# Shaping a minibinder for an archaeal DUF309 protein

Our target is a DUF309 domain-containing protein from Archaea, possibly a single domain of a longer chain. Its site is mostly helical, mixing aromatic residues with polar and charged ones.

Target sequence: MRDEPAPLCGDEPAHFALGRQEFDAGRWWEAHEAWEDAWVAMKARQARPKDILLMQGLIQCAALLYNHRRGTTRGVRTQWAKLQPKLDGYLAAWGVNVLELLELIHPFAMDAEDCTLSQAGLHLPWQGGEEHD

Starting minibinder, 94 residues: HMTREELEARARELVDTIAQSGSPFFMKADELIRVLERLLKRYGAVSEEDVEELAELLDAASDALDDLDASAEEIARKREAAKEKMEEVLEKLN

Predicted complex (target, then binder):
């Protein structure tokens, strides 16, 4: 059974949208900071623990790509190991196609030793049927 | 190519951010360890033992945030342990 997160509240959708914008621009540090702002808001309102972990998993995708860009093998491997259980079991979340996101990140995780795979043109996968698609 | 002084300043900035932040810090922690490894490799400014111990403490603090059963007290304790080690490492850079 695929999980579905509760909708984002308050300022969280704006933080999430900014993180998507920064991710699509290849600015991984900025993307993670925007999604941390969403995480902080979710934590403050005591959102469901699984939803908080899901946001953390998305942040860790940006962290993996940042570490890959910097050549930090340990960081690529660590973030991959930690993000997988947070994203496992989701089809979609807040408009993101989570399954496709895992497939997008996987080659970079496997490239942890070399960190040579090009990051050009990476975009956060969106689920069809979103009005913003 | 960052100088020793630039690497030390970056390390201090990251420590301040991690210590003051209420959010996940694992990306900032990864960058801090990377900076300290550069200080070790290029200048011998920190010890390998200190970098390894700090990495373990930062990992433990981060893992506590992932643990659905971890108490607020456990999370705070592990975060404080990492903070104390970060401060110890910065003191040795001076």
């Amino acid at each position: 059974m695929r999980d579905e997160p509760a909708p984002l509240c308050g300022d969280e959708p704006a933080h999430f949208a900014l993180g998507r914008q920064e991710f699509d621009a290849g600015r991984w540090w900025e993307a993670h900071e925007a999604w941390e702002d969403a995480w902080v808001a979710m934590k403050a309102r005591q959102a469901r623990p699984k939803d908080i972990l899901l946001m953390q998993g998305l942040i860790q995708c940006a962290a993996l790509l940042y570490n890959h860009r910097r050549g930090t093998t340990r960081g690529v491997r660590t973030q991959w190991a930690k993000l997988q259980p947070k994203l496992d079991g989701y089809l979609a979340a807040w408009g993101v196609n989570v399954l496709e996101l895992l497939e997008l990140i996987h080659p970079f995780a496997m490239d942890a030793e070399d960190c040579t795979l090009s990051q050009a043109g990476l975009h956060l996968p969106w689920q069809g049927g979103e009005e913003h698609d | 190519h960052m100088t020793r002084e630039e690497l030390e300043a970056r390390a201090r900035e990251l420590v301040d951010t991690i210590a003051q932040s209420g959010s996940p810090f694992f990306m900032k922690a990864d960058e801090l360890i990377r900076v300290l490894e550069r200080l070790l490799k290029r200048y011998g400014a920190v010890s390998e033992e200190d970098v390894e111990e700090l990495a373990e403490l930062l990992d433990a603090a981060s893992d506590a945030l992932d643990d659905l059963d971890a108490s607020a007290e456990e999370i705070a304790r592990k975060r404080e342990a990492a903070k104390e080690k970060m401060e110890e490492v910065l003191e040795k850079l001076n």

The target's site includes aromatic W29, W39 and Y66, acidic E36, and basic R70, R74, K82 and K86. Every structure and every change in binding here is a computed prediction, unconfirmed by measurement. Each step mutates the binder and is compared with the baseline, the best design so far.

## M27→K/K28→Y/D30→L

Binder M27 nestles among target W29, H32, A63 and Y66. Binder K28 contacts target W29, H32 and E36, while binder D30 hydrogen-bonds to target N67 and Q79. What happens with lysine, tyrosine and leucine in their places?

The modelled interaction gets much weaker, and the binder has no reliable placement. Putting charge in methionine's aromatic pocket may contribute, though the three effects cannot be separated.

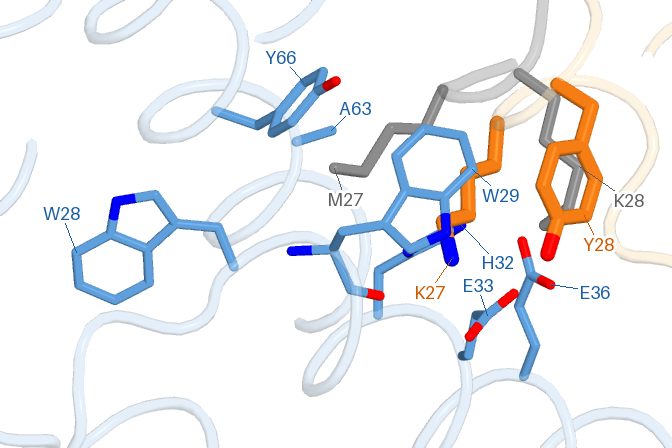
M27→K/K28→Y overlaid on the baseline pose near target W29, H32 and Y66, with old side chains gray, new ones orange and target residues blue. These views use one predicted model apiece and draw its polar contacts as dashes; the description keeps to bonds found in a majority of the models.

## P24→D

In a binder loop, P24 rests against target W39. Can aspartate take over?

This variant is predicted to bind far more weakly, with no dependable arrangement to inspect. Proline's ring probably both shapes the loop and offers tryptophan a nonpolar surface.

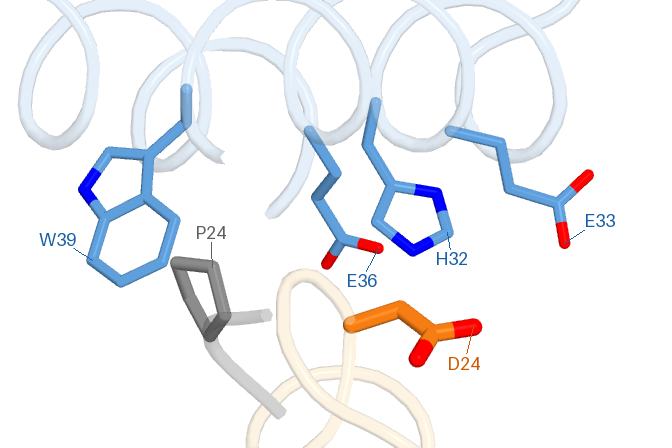
P24→D overlaid on the baseline pose beside target E36 and W39.

## L14→S/S23→Y/D30→H

Binder L14 grazes target W29, binder S23 hydrogen-bonds to target E36, and binder D30 to target N67 and Q79. What do serine, tyrosine and histidine bring?

Predicted binding falls sharply, and the complex becomes uncertain. Crowding by the new rings or a destabilized first helix could be responsible.

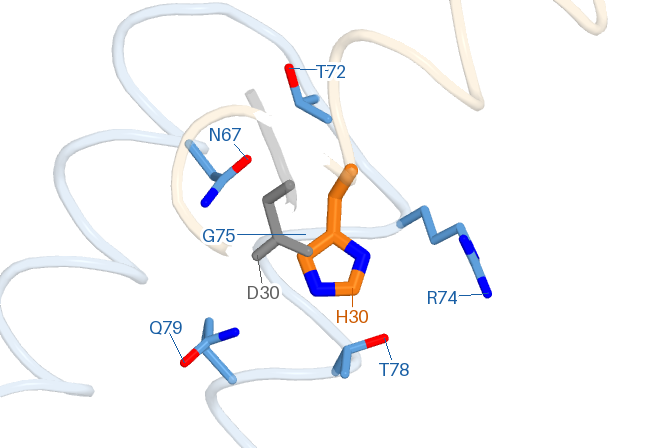
D30→H near target N67, G75 and Q79.

## S23→M

How much changes if binder S23, hydrogen-bonded to target E36, becomes methionine?

The modelled interaction stays about the same, so the baseline keeps serine. Methionine lies against target E36 and W39, and the added packing may offset the lost hydrogen bond.

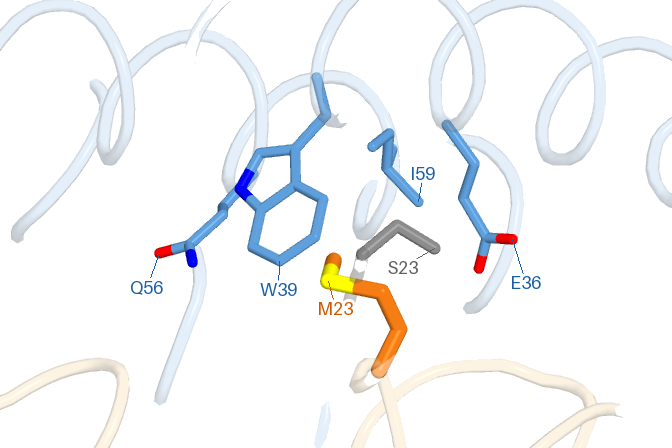
S23→M near target E36 and W39, with the old binder overlaid on the new pose.

## P24→M

Does methionine suit the place where binder P24 meets target W39?

The design is predicted to bind more weakly. Methionine reaches target E36, W39, Q56 and I59, with a backbone hydrogen bond to E36, but binder S23 and D66 lose packing against target E36 and K86, respectively. Wider contact apparently cannot replace proline's hold on the loop.

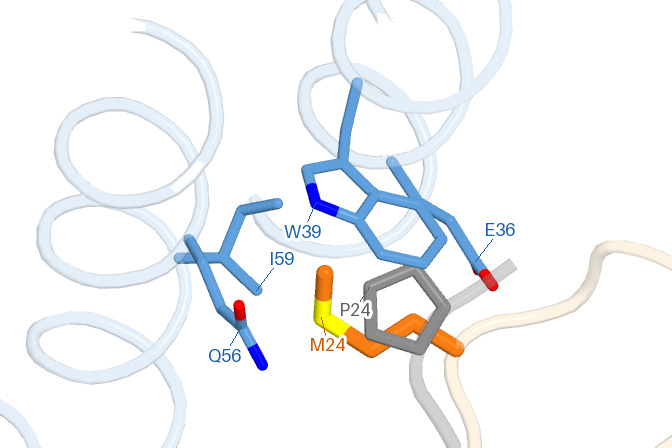
P24→M among target E36, W39, Q56 and I59.

## K28→A/D30→L/D63→S

Binder K28 and D63 form salt bridges with target E36 and K82, respectively, and binder D30 bonds to target N67 and Q79. What if all three lose their charge?

The modelled interaction weakens greatly, leaving no clear docking geometry. Losing several polar anchors together is a plausible cause.

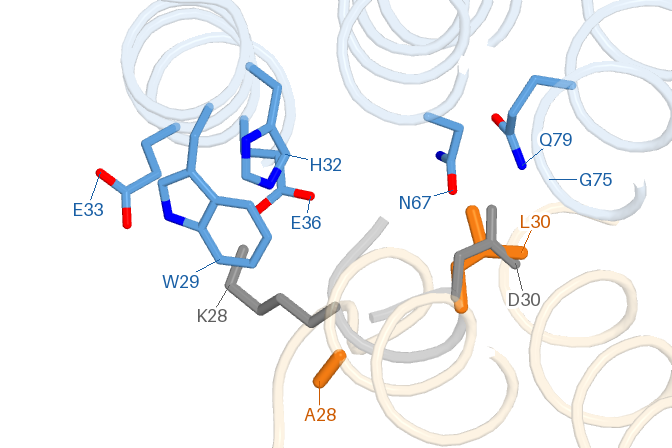
K28→A and D30→L with target W29, E36, N67 and Q79.

## R10→M/D30→S/L65→N

Binder R10 and L65 only brush target W29 and Q56, whereas binder D30 bonds to target N67 and Q79. How do methionine at 10, serine at 30 and asparagine at 65 fare?

Weaker binding is predicted. Serine keeps the bond to target N67 alone, methionine makes no lasting contact, and asparagine skims target W39 and K43. Binder K28 also loses its bonds to target H32 and E36, which may explain part of the decline.

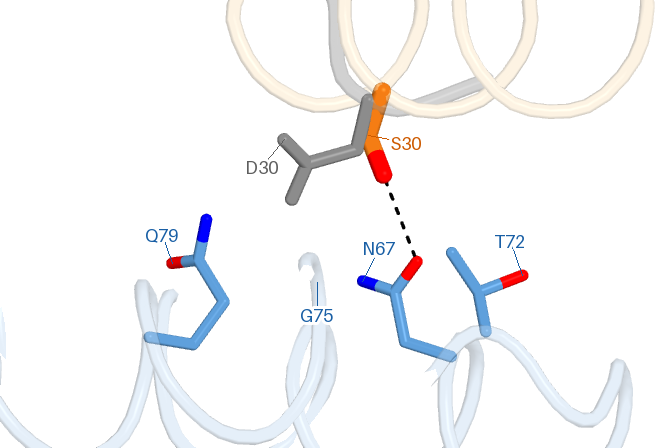
D30→S beside target N67 and Q79.

## S23→M/K28→F/E31→D

Binder S23 and K28 both bond to target E36, while binder E31 lies on target Y66 and pairs with target R70. What follows from methionine, phenylalanine and a shorter acid?

The modelled interaction gets much weaker, with no trustworthy complex. Since S23→M alone changes little, suspicion falls on the other two mutations or the combination.

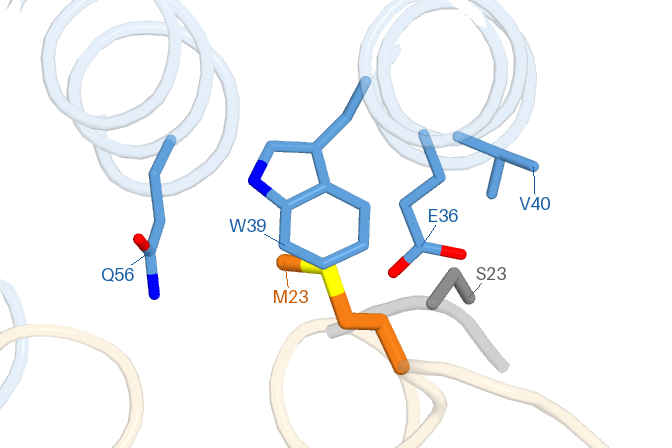
S23→M overlaid on the baseline pose near target E36 and W39.

## D66→H

Binder D66 hydrogen-bonds to target Q56 and forms a salt bridge with target K86. Is histidine a fair exchange?

It is predicted to bind more weakly. Histidine contacts target W39 and Q56, with a backbone hydrogen bond to the latter, but the salt bridge disappears, as do hydrogen bonds from binder S23 and K28. These losses likely outweigh the new packing.

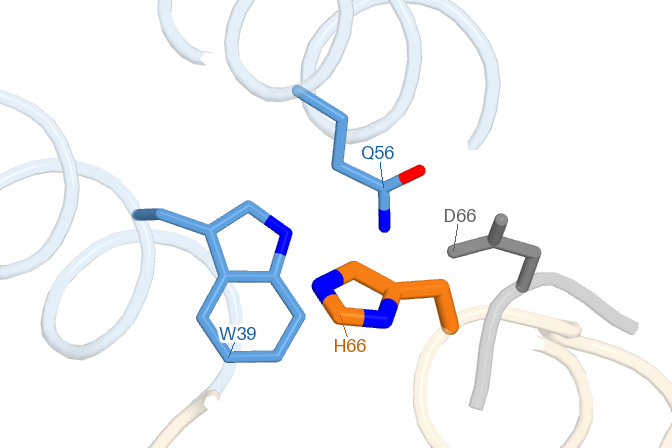
D66→H near target W39 and Q56, with the old binder overlaid on the new pose.

## R10→F/S23→E/E31→L

Binder R10 skims target W29, binder S23 bonds to target E36, and binder E31 meets target Y66 and R70. Where do phenylalanine, glutamate and leucine take us?

Predicted binding is far weaker, and the binder's position is unresolved. Plausibly, the new acid repels target E36 while target R70 loses its partner.

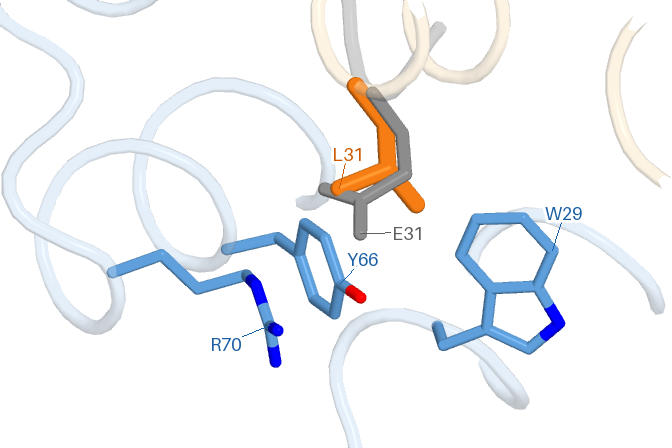
E31→L with target W29, Y66 and R70.

## P24→N

Would an uncharged polar residue, asparagine, serve where binder P24 touches target W39?

The modelled interaction becomes much weaker, without a credible placement. With aspartate, methionine and asparagine all trailing proline, the ring itself seems important, and polar replacements appear especially costly.

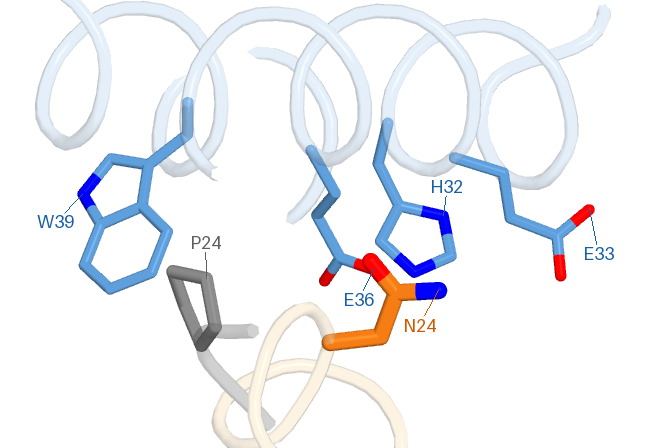
P24→N overlaid on the baseline pose beside target E36 and W39.

## R34→Y

Binder R34 lies against target R70, another positive residue. What does tyrosine do here?

The design is predicted to bind much more tightly, and R34→Y enters the baseline. Tyrosine still lies against target R70, and binder P24 gains contact with target E36. The likely benefit is relief of charge repulsion, along with an aromatic face suited to arginine's flat, positive end.

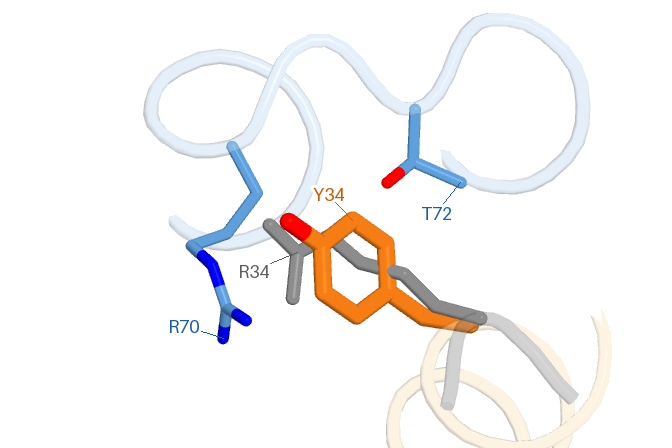
R34→Y beside target R70 and T72.

## S23→T/F26→Y/D30→M

In this baseline, binder S23 only grazes target E36, W39 and V40, and binder F26 rests on target Q56 and Q60. Binder D30 bonds to target N67, Q79 and R74. What comes of threonine, tyrosine and methionine?

The modelled interaction gets stronger, and all three mutations carry forward. Threonine hydrogen-bonds to target E36 and touches target W39, tyrosine lies along target Q60, Q79 and K82, and methionine covers target G75. Broader packing may repay the lost polar bonds, but no single mutation can take the credit.

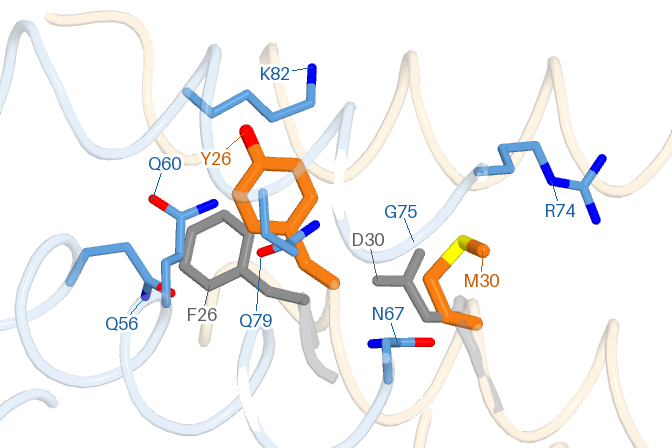
F26→Y and D30→M among target Q60, G75, Q79 and K82.

## Y26→R/K28→Y/D66→S

Binder Y26 touches target Q60, Q79 and K82, while binder K28 and D66 pair with target E36 and K86. How do arginine, tyrosine and serine compare?

Much weaker binding is predicted. Arginine sits by positive target K82, tyrosine keeps only target W29, and serine bonds to target Q56. Repulsion and the broken salt bridges probably outweigh a new bridge from binder E52 to target R74.

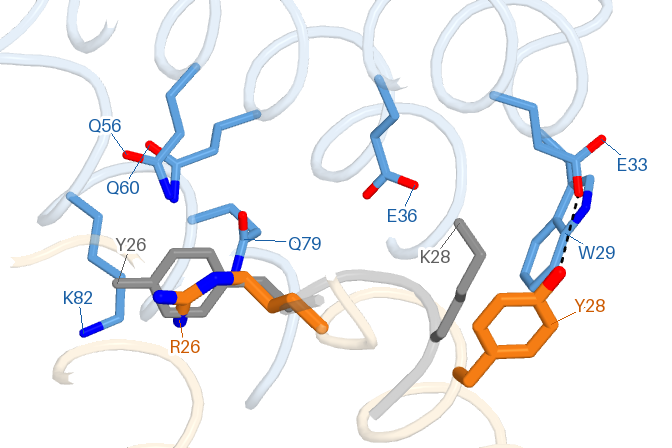
Y26→R and K28→Y with target W29, E36 and K82.

## K28→R/Y34→T/D63→N

Binder K28 and D63 pair with target E36 and K82, and binder Y34 leans on target R70. Can arginine at 28, threonine at 34 and asparagine at 63 fill these roles?

The modelled interaction weakens sharply, and no convincing complex emerges. Keeping the charge at 28 is evidently insufficient in this combination, but no contacts are available to explain why.

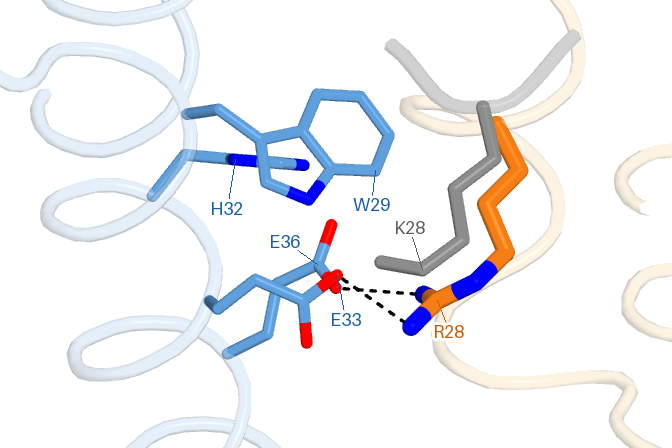
K28→R near target W29, H32 and E36.

## E31→L

Binder E31 now touches target W29, hydrogen-bonds to target Y66 and pairs with target R70. Does leucine suit these partly aromatic surroundings?

This single mutation is predicted to bind far more weakly, leaving the docking uncertain. Leucine can make neither polar bond, which suggests that the carboxylate matters.

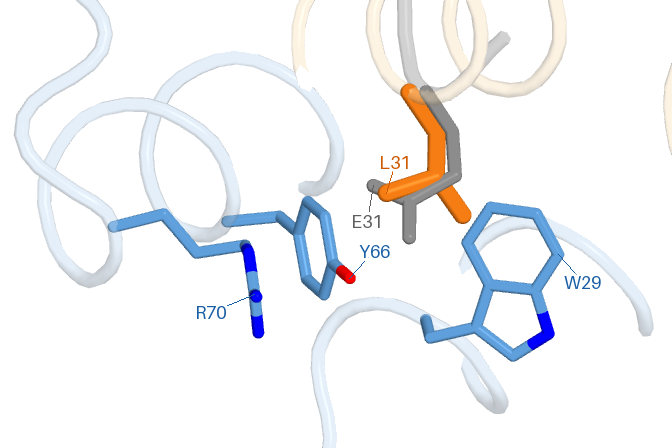
E31→L beside target W29, Y66 and R70.

## T23→K/M27→I/K28→L

Binder T23 and K28 bond to target E36, and binder M27 fits among target W28, W29, H32, A63 and Y66. What changes with lysine at 23, isoleucine at 27 and leucine at 28?

The modelled interaction gets far weaker. Lysine finds a salt bridge with target D37, but isoleucine reaches only target H32 and A63, and leucine only target W29. A less filled pocket and lost bonds to target E36 are likely costs.

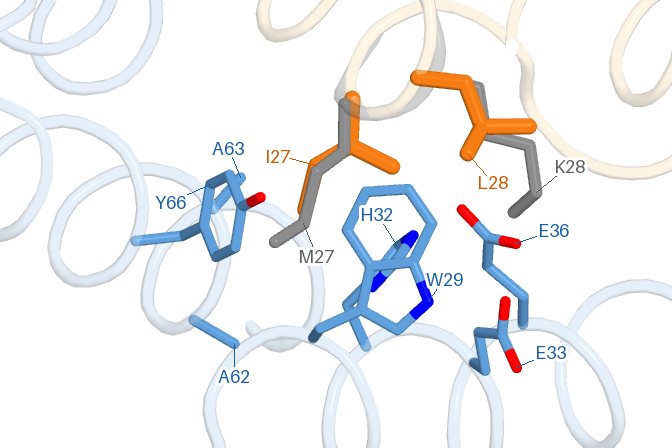
M27→I and K28→L among target W29, H32, E36 and A63.

## G22→F/T23→R/D63→E

Binder G22 brushes target W39, binder T23 contacts target E36 and W39, and binder D63 pairs with target K82. What if each grows larger?

Predicted binding drops steeply, with no settled placement. The loop may not accommodate so much bulk, though the longer acid could also contribute.

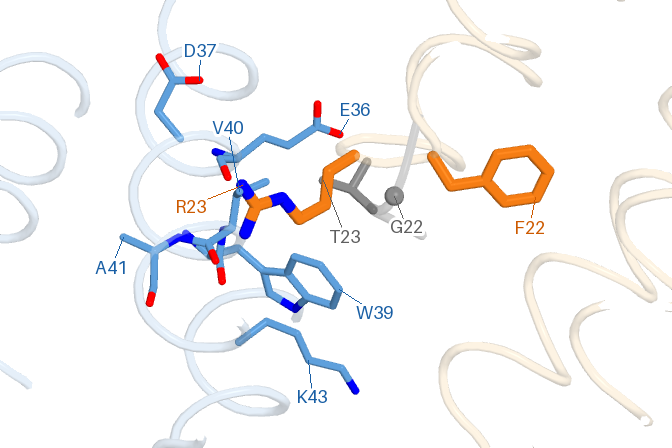
G22→F and T23→R overlaid on the baseline pose near target E36, W39 and V40.

## T23→H/M30→D/I33→T

Binder T23 meets target E36 and W39, binder M30 covers target G75, and binder I33 has no lasting target contact. What happens when aspartate returns to 30, with histidine at 23 and threonine at 33?

The variant is predicted to bind much more weakly. Aspartate regains hydrogen bonds to target N67 and Q79, histidine touches only target V40, and threonine stays off the interface. Losing the loop's bond to target E36, or disturbing the binder's own packing, may contribute.

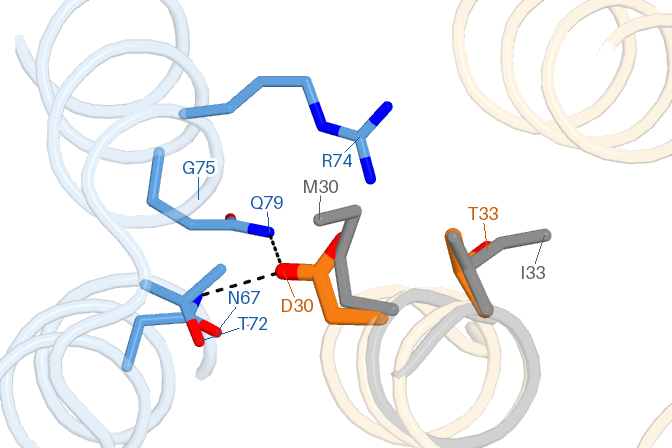
M30→D and I33→T with target N67, G75 and Q79.

## What this target asks of a binder

The best design carries S23→T/F26→Y/D30→M/R34→Y. It is predicted to bind much more tightly than the start, through a well-defined interface.

Final sequence: HMTREELEARARELVDTIAQSGTPFYMKAMELIYVLERLLKRYGAVSEEDVEELAELLDAASDALDDLDASAEEIARKREAAKEKMEEVLEKLN

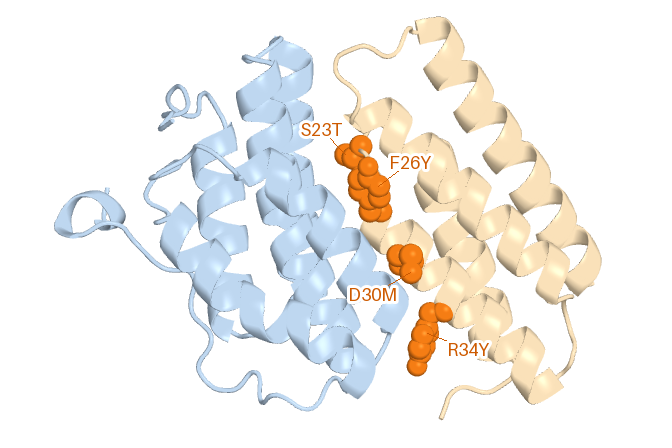
The final complex, with the target pale blue, the binder pale orange and side chains that differ from the start as orange spheres.

The predictions favor a second binder helix that combines packing with matched charges: flexible methionine at 27 in the aromatic pocket, lysine at 28 toward target H32 and E36, glutamate at 31 toward target Y66 and R70, and tyrosine at 34 against that same arginine. Single mutations support the choices at 31 and 34, while those at 27 and 28 rest on contacts and combined changes.

In the binder loop, the predictions favor proline at 24 against target W39. Binder T23, Y26 and M30 help as a group. On the third helix, binder D59 and D63 pair with target K82, and binder D66 with target K86.

The modelled results argue against replacing the loop proline, removing these salt bridges, or setting positive side chains beside target R70 or K82. They favor new packing that leaves the central anchors in place.